The target was a DUF4189 domain-containing protein from Legionellales, and the sequence used may represent just one domain of it. The site combined a helix bearing both hydrophobic and acidic side chains with neighbouring strands and loops rich in tyrosines and polar residues.

Target sequence: MSKSYLMIVVLSCSFSLAWAQENKMTTGDNSYWQCRAYDQDNYQWTAKSTYERTAVNKAYEACKKQSKKPETCKTAKEYCEGFINGISTRPMWQCTALDRMAKPWVSAVYSNQDDAALGAKAYCQERSTVPTTCYVNMVTCKNLNAQP

Starting design, a helical minibinder of 94 residues: SLTIYELLAPVARRAAAGGGEDGRAIRYIAREAERIRRPHARALLDTLATSLRSGDAREADRIYKVAQRHAREHGDEELLAILRRVRELAEEEN

Backbone model:
């Protein structure tokens, strides 16, 4: 009797785990492209698809359909973000500015190295006590999403 | 419709020629830079305002585009709204 109860309980737990794992895998299938389109007024339209071109086209068509200025709708590959298992593959550039006091000013994350350099200099100029001395050495720029 | 450069260039010219008073677009940028608590977004907005005040339309255009790309990439709706309003004010000052 006690061994039969143990087997029944184990089977019940297995059913529950199988259902939970199946639902989690179904809801956790997170490899996709997310793309955006923008009009000149900076309103955005977002779409997702397993294919980049499809996500681009969906976002663009949504912009064309809904924008007050559909002729200004734009999309581009840099407005797309790829996800593999829920993790972004987008380039993540940071650069560091220095001032005369040798104080480092680290930029926000940009998908473009030149933009990160400009962001670092802007941050240094806004925060430094000697803002006219801010400069960026491009060797300080790192892609945080690059493989080691 | 006009490019952002074509809209910002007259703003920069008036600021460089003016008697030290900011126009509507520059005042708005400065006010939003002070209000926004995120330091990197603030830095971009402050740099935009400074470029316009100095009459540097090419740098203002460059900063605007960097801020716009950054906001688009991060889904930063607040910064996108600020940049949209800057464009509107520049159009009205034309």
């Amino acid at each position: 009797m006690s061994k039969s109860y143990l087997m029944i309980v184990v089977l019940s737990c297995s059913f529950s785990l199988a259902w939970a794992q199946e639902n989690k895998m179904t809801t956790g299938d997170n490899s996709y492209w997310q793309c955006r389109a923008y009009d000149q007024d900076n309103y955005q339209w977002t779409a997702k698809s397993t294919y980049e071109r499809t996500a681009v086209n969906k976002a663009y068509e949504a912009c064309k359909k809904q924008s007050k200025k559909p002729e200004t709708c734009k999309t581009a590959k840099e407005y797309c973000e790829g996800f593999i298992n829920g993790i972004s593959t987008r380039p993540m550039w940071q650069c560091t500015a220095l001032d005369r006091m040798a104080k480092p000013w680290v930029s926000a994350v940009y998908s473009n190295q030149d933009d990160a350099a400009l962001g670092a200099k802007a941050y240094c100029q806004e925060r430094s006590t000697v803002p006219t001395t801010c400069y960026v050495n491009m060797v300080t720029c790192k892609n945080l999403n690059a493989q080691p | 419709s006009l490019t952002i450069y074509e809209l910002l260039a007259p703003v920069a010219r008036r600021a460089a020629a003016g008697g030290g008073e900011d126009g509507r677009a520059i005042r708005y940028i400065a006010r939003e830079a002070e209000r926004i608590r995120r330091p990197h977004a603030r830095a971009l907005l402050d740099t935009l305002a400074t470029s316009l005040r100095s009459g540097d339309a090419r740098e203002a255009d460059r900063i605007y585009k960097v801020a716009q790309r950054h906001a688009r990439e991060h889904g930063d709706e607040e910064l996108l709204a600020i940049l949209r309003r800057v464009r509107e004010l520049a159009e009205e000052e034309n």

At the outset, binder helix 3 lay against target Ala122, Tyr123 and Glu126. Helix 4 reached from target Leu118 and Tyr110 across to Asn42, and helix 5 met the target stretch from Gln40 to Gln44. Each mutant was compared with its parent, the best design up to that point. All complexes described here were modelled, so the binding outcomes are predictions rather than measurements.

## Mutant 1: His70Phe

Binder His70, in helix 4, rested against target Tyr110 and was replaced by phenylalanine. With His70Phe, the binder was predicted to grip the target better. The new ring kept the Tyr110 contact and also reached target Ala108, although binder Glu73 lost a backbone hydrogen bond to target Arg90. A nonpolar ring probably suited this patch of methyl and aromatic groups better than polar histidine did. This mutant became the parent.

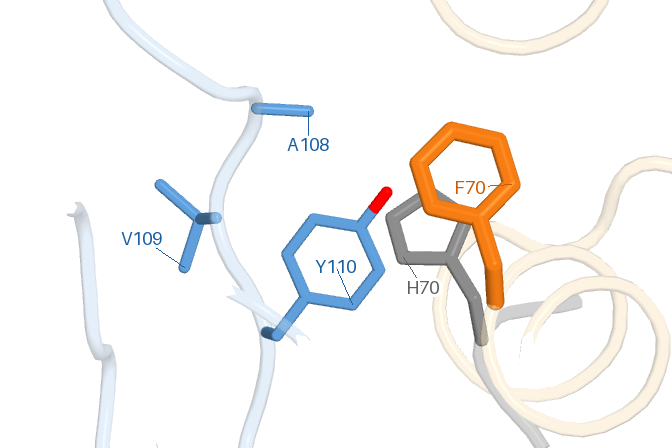
His70Phe is shown with the old side chain in gray, the new one in orange, and target Ala108, Val109 and Tyr110 in blue. Here and below, any dashes link polar atoms that lie close in one sampled model; the discussion ignores those that don't recur across predictions.

## Mutant 2: Phe70Tyr

Phe70Tyr added a hydroxyl to the binder ring that now touched target Ala108 and Tyr110. The model suggested that this left affinity about where it was. Tyrosine retained those contacts, while elsewhere binder Pro39 met target Tyr123 and binder Arg42 formed a salt bridge with target Glu126. The six-membered ring shared by phenylalanine and tyrosine seemed to be what mattered, with no net benefit from the hydroxyl. The parent kept Phe70.

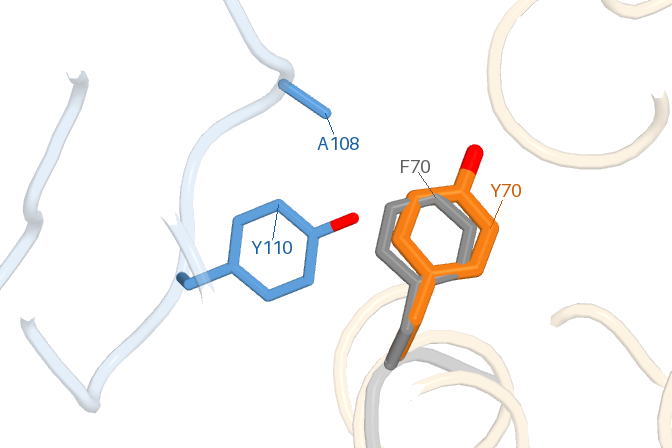
Phe70Tyr is shown beside target Ala108 and Tyr110.

## Mutant 3: His40Tyr

Binder His40, in helix 3, nestled against target Ser107, Ala108 and Tyr123. Under His40Tyr, predicted binding was far worse. The tyrosine found no stable partner, the binder shifted, and its Ala43 came away from target Ala122, Tyr123 and Glu126. New hydrogen bonds from binder Arg72 to target Arg36, Tyr38 and Asp39 did not compensate. The larger ring probably could not fit where histidine had, displacing helix 3. The substitution was discarded.

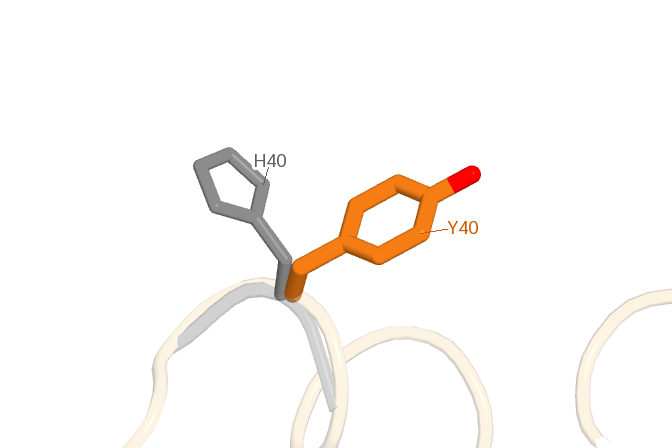
His40Tyr is shown with the old binder laid onto the new pose, where no target residue is close enough to be drawn.

## Mutant 4: Pro39Lys and Arg72Phe

This mutant combined Pro39Lys in helix 3 with Arg72Phe in helix 4. Binder Pro39 only grazed target Tyr123 and Arg127, whereas Arg72 leaned on target Tyr38 and hydrogen-bonded to Asn42. When assessed against the target, the mutant was predicted to bind more strongly than the parent.

Phe72 gave up the hydrogen bond but settled among target Arg36, Tyr38, Asn42, Gln44 and Tyr79, and Lys39 lay against target Tyr123. Binder Thr47 also gained contact with target Ala122, while target Glu126 lost both its contact with binder Ala43 and its close like-charge pairing with binder Asp46. Broad packing around the phenyl ring was a plausible source of the gain, but so was the adjustment along helix 3, and neither substitution was tested alone. Both passed into the new parent.

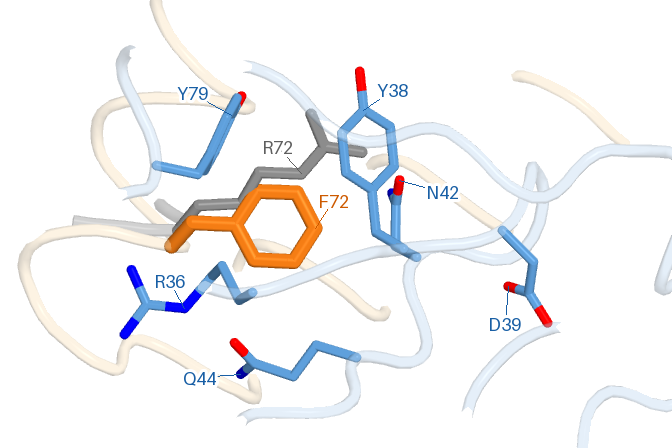
Arg72Phe is shown among target Arg36, Tyr38, Asp39, Asn42, Gln44 and Tyr79.

## Mutant 5: His40Tyr

In the new parent, binder His40 still touched target Ser107, Ala108 and Tyr123. Applied to this background, His40Tyr was predicted to be severely detrimental to binding. The mutant could not be placed reliably on the target, so no new contacts could be read. Evidently the substitutions at positions 39 and 72 had not made room for tyrosine, and His40 stayed.

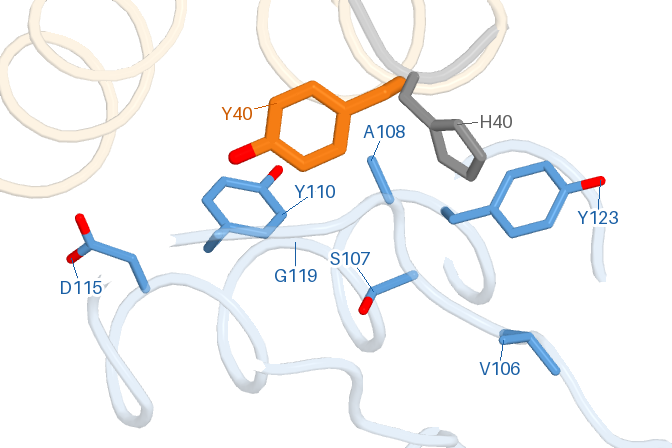
His40Tyr is laid onto the parent's pose, near target residues including Ser107, Ala108, Tyr110 and Tyr123.

## Mutant 6: Arg84Tyr

Binder Arg84, in helix 5, lay along target Asp41 and hydrogen-bonded to its backbone. With Arg84Tyr, the modelled grip on the target was much weaker. Tyrosine merely brushed target Gln40, and binder Phe72 lost contact with target Asn42. A rigid, neutral ring was probably a poor replacement for a flexible, positively charged hydrogen-bond donor beside this acidic loop. The parent was retained.

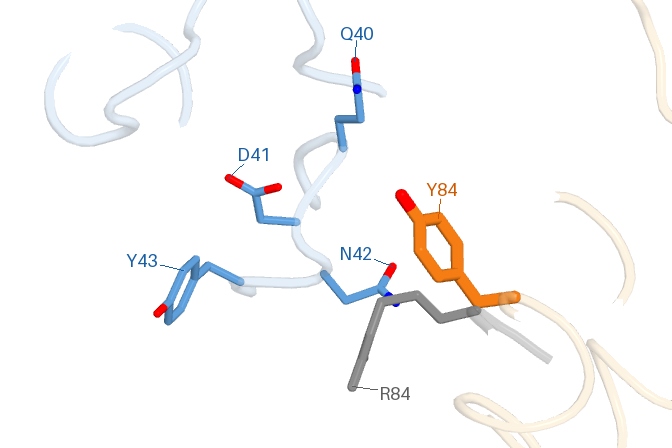
Arg84Tyr is shown beside target Gln40, Asp41, Asn42 and Tyr43.

## Mutant 7: Arg62Tyr

Binder Arg62, in helix 4, rested on target Leu118. The model suggested that Arg62Tyr left affinity far lower than before, and it gave no dependable arrangement of the complex. Arginine can offer its hydrocarbon stem to a leucine while holding its charge near acidic residues, here target Asp114 and Asp115. Tyrosine may have failed to do both, though there were no mutant contacts to confirm this. Arg62 was kept.

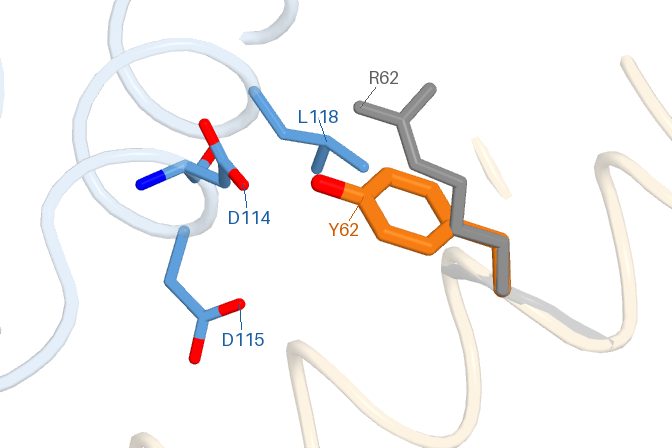
Arg62Tyr is laid onto the parent's pose beside target Asp114, Asp115 and Leu118.

## Mutant 8: Leu44Phe

Binder Leu44, in helix 3, made only glancing contact with target Tyr110, Leu118, Gly119 and Ala122. Under Leu44Phe, computed binding was much worse, and the binder's placement became uncertain. Light contact need not mean spare room: the bulkier, stiffer ring may have crowded the target or disturbed the binder's own helices. The leucine remained.

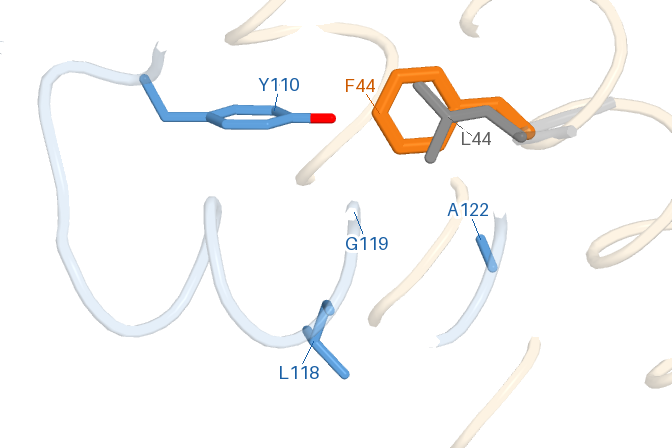
Leu44Phe is shown with target Tyr110, Leu118, Gly119 and Ala122.

## Mutant 9: Ala25Val and His40Tyr

Ala25Val changed a binder residue in helix 2 with no lasting target contact, and His40Tyr changed the one against target Ser107, Ala108 and Tyr123. This mutant was predicted to bind far less strongly than the parent, and no trustworthy complex emerged. His40Tyr alone had done the same in this parent, so it was the likely cause, and the effect of valine stayed unknown. Neither was adopted.

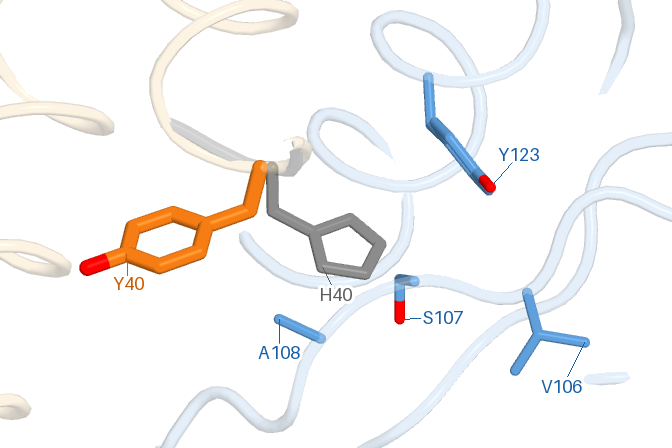
His40Tyr is laid onto the parent's pose beside target Val106, Ser107, Ala108 and Tyr123.

## Mutant 10: Ala30Lys and His40Tyr

Here His40Tyr, at the same target patch, was paired with Ala30Lys, at another helix 2 position lacking a stable target partner. Together they were predicted to be highly detrimental to binding. The model could not settle on a bound position, suggesting that a charge added away from the interface did not offset the tyrosine's poor fit. The parent was unchanged.

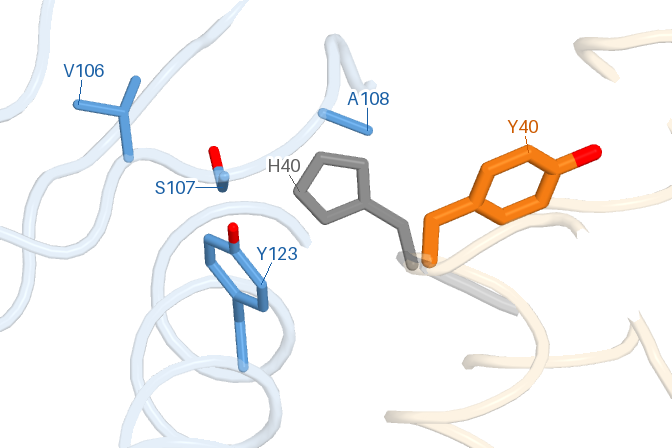
His40Tyr is overlaid on the parent's pose with target Val106, Ser107, Ala108 and Tyr123.

## Mutant 11: Tyr64Glu

Binder Tyr64, in helix 4, only skimmed target Asn42. With Tyr64Glu, the binder was expected to hold the target far less well. Glutamate made no persistent target contact, binder Thr47 and Ile63 parted from target Ala122 and Leu118 respectively, and binder Ala43 and Asp46 drew closer to target Glu126. These scattered changes suggested that the tyrosine had helped position the binder's helices, a role that a smaller, charged side chain would fill poorly. Tyr64 was retained.

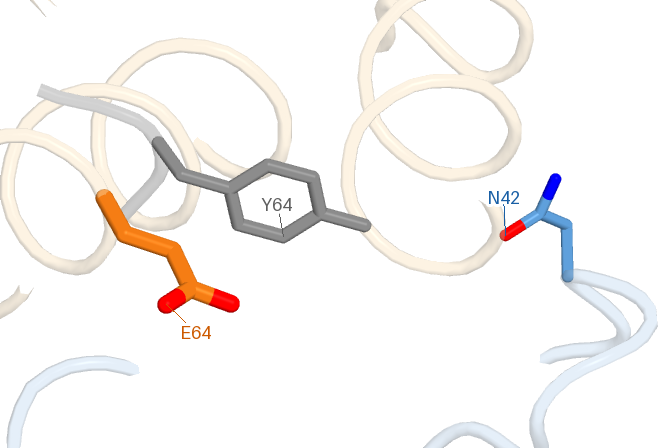
Tyr64Glu is shown near target Asn42.

## Mutant 12: Arg42Gln

Binder Arg42, in helix 3, pressed against target Glu126 but also sat near the like charge of target Arg127. The model put affinity much lower after Arg42Gln. This was despite glutamine touching and hydrogen-bonding to Glu126, and binder Ala43 regaining contact with it. Binder Asp46 now lay close to that glutamate too, so removing the positive charge may have left the two acids repelling each other. The parent kept Arg42.

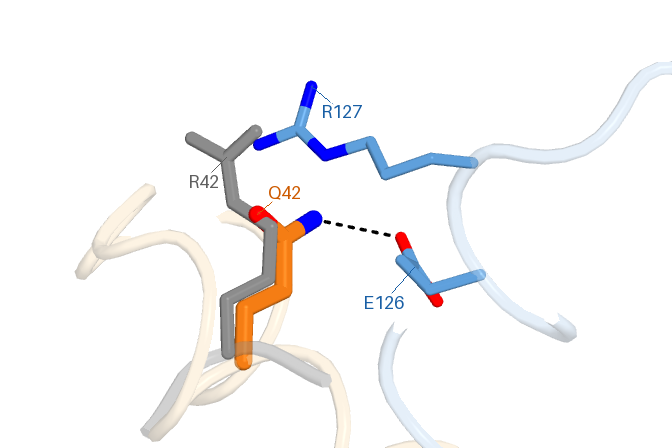
Arg42Gln is shown beside target Glu126 and Arg127.

## Mutant 13: Thr50Ser

Thr50Ser removed a methyl group from a binder residue in helix 3 that had no consistent target contact. Under this substitution, predicted binding was essentially unaffected. Serine likewise stayed off the target, which probably explained the tolerance. Binder Ala43 and Asp46 approached target Glu126 here as well, so that movement alone was unlikely to account for the losses in the previous two mutants. The parent kept Thr50.

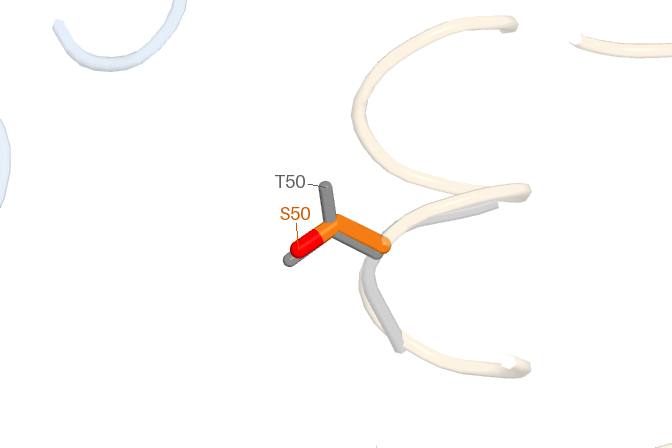
Thr50Ser is shown with no target residue close enough to be drawn.

## Mutant 14: Gln68Tyr

Binder Gln68, in helix 4, hydrogen-bonded to target Asn42. The Gln68Tyr mutant was computed to bind much less strongly than the parent. Tyrosine found no lasting partner, binder Phe72 lost contact with target Tyr38, Asn42 and Gln44, and the movement near target Glu126 recurred. The glutamine's hydrogen bond may have helped seat the Phe72 ring, one helical turn away. The substitution was dropped.

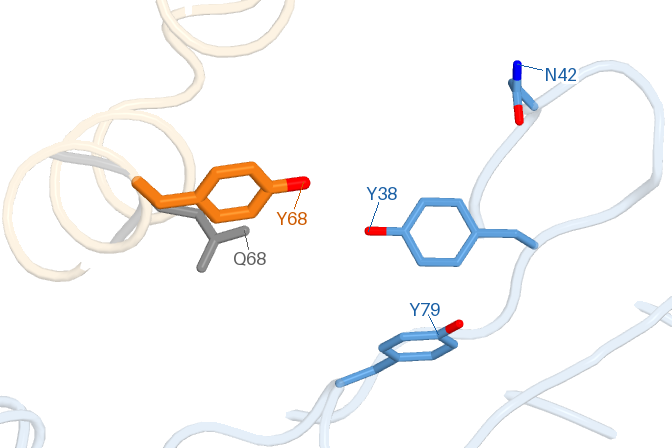
Gln68Tyr is shown with target Tyr38, Asn42 and Tyr79.

## Mutant 15: Pro10Gly and His40Tyr

Binder Pro10, in helix 1, had no regular contact with the target, while His40 sat against target Ser107, Ala108 and Tyr123. Applied together, Pro10Gly and His40Tyr were predicted to be very damaging to binding, and the modelled complex was unreliable. The tyrosine was again a sufficient explanation, leaving the glycine's contribution unresolved. Neither was carried forward.

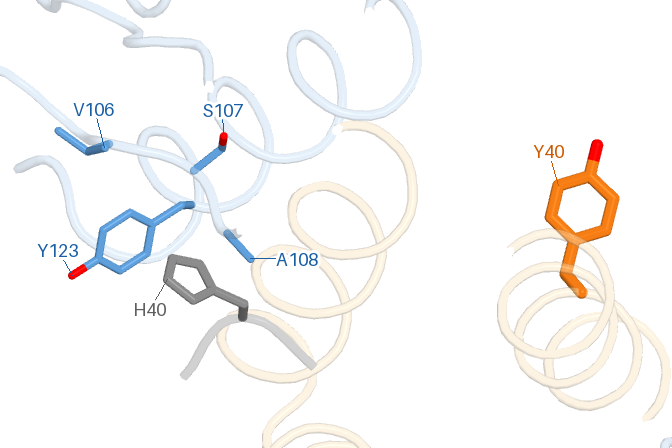
His40Tyr is superimposed on the parent's pose next to target Val106, Ser107, Ala108 and Tyr123.

## The resulting design

The best design overall was mutant 4, which carried Pro39Lys, His70Phe and Arg72Phe and was predicted to bind better than the starting design.

Final sequence: SLTIYELLAPVARRAAAGGGEDGRAIRYIAREAERIRRKHARALLDTLATSLRSGDAREADRIYKVAQRFAFEHGDEELLAILRRVRELAEEEN

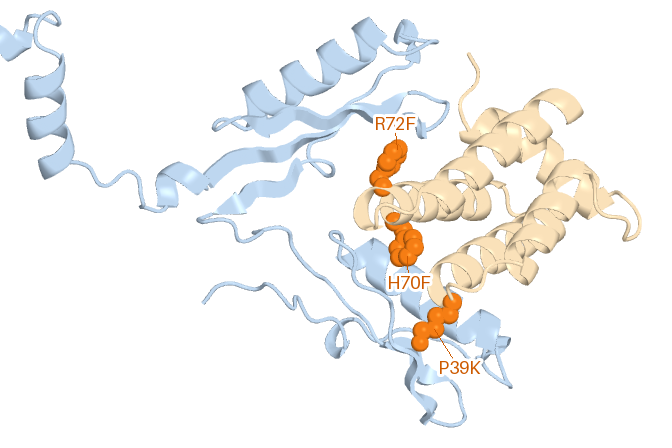
The whole final complex is shown with the target in pale blue, the binder in pale orange, and the side chains changed by Pro39Lys, His70Phe and Arg72Phe as orange spheres.

Against this target, the predictions favored a six-membered aromatic ring, phenylalanine or tyrosine, at binder position 70, facing target Ala108 and Tyr110. They also favored, as a pair, binder Phe72 in the patch around target Tyr38 and Tyr79 and binder Lys39 against target Tyr123. Around these, they preferred the existing polar residues: compact His40 by target Ser107, Gln68 bonding to target Asn42, and arginines at positions 42, 62 and 84 against target Glu126, Leu118 and Asp41 respectively.

Aromatic bulk was therefore useful only in particular places. The predictions argued against tyrosine at binder positions 40, 62, 68 and 84, and against trading the charge of Arg42 for a neutral hydrogen bond. They also favored keeping binder Leu44 and Tyr64, which hardly touched the target yet did not tolerate phenylalanine and glutamate, respectively.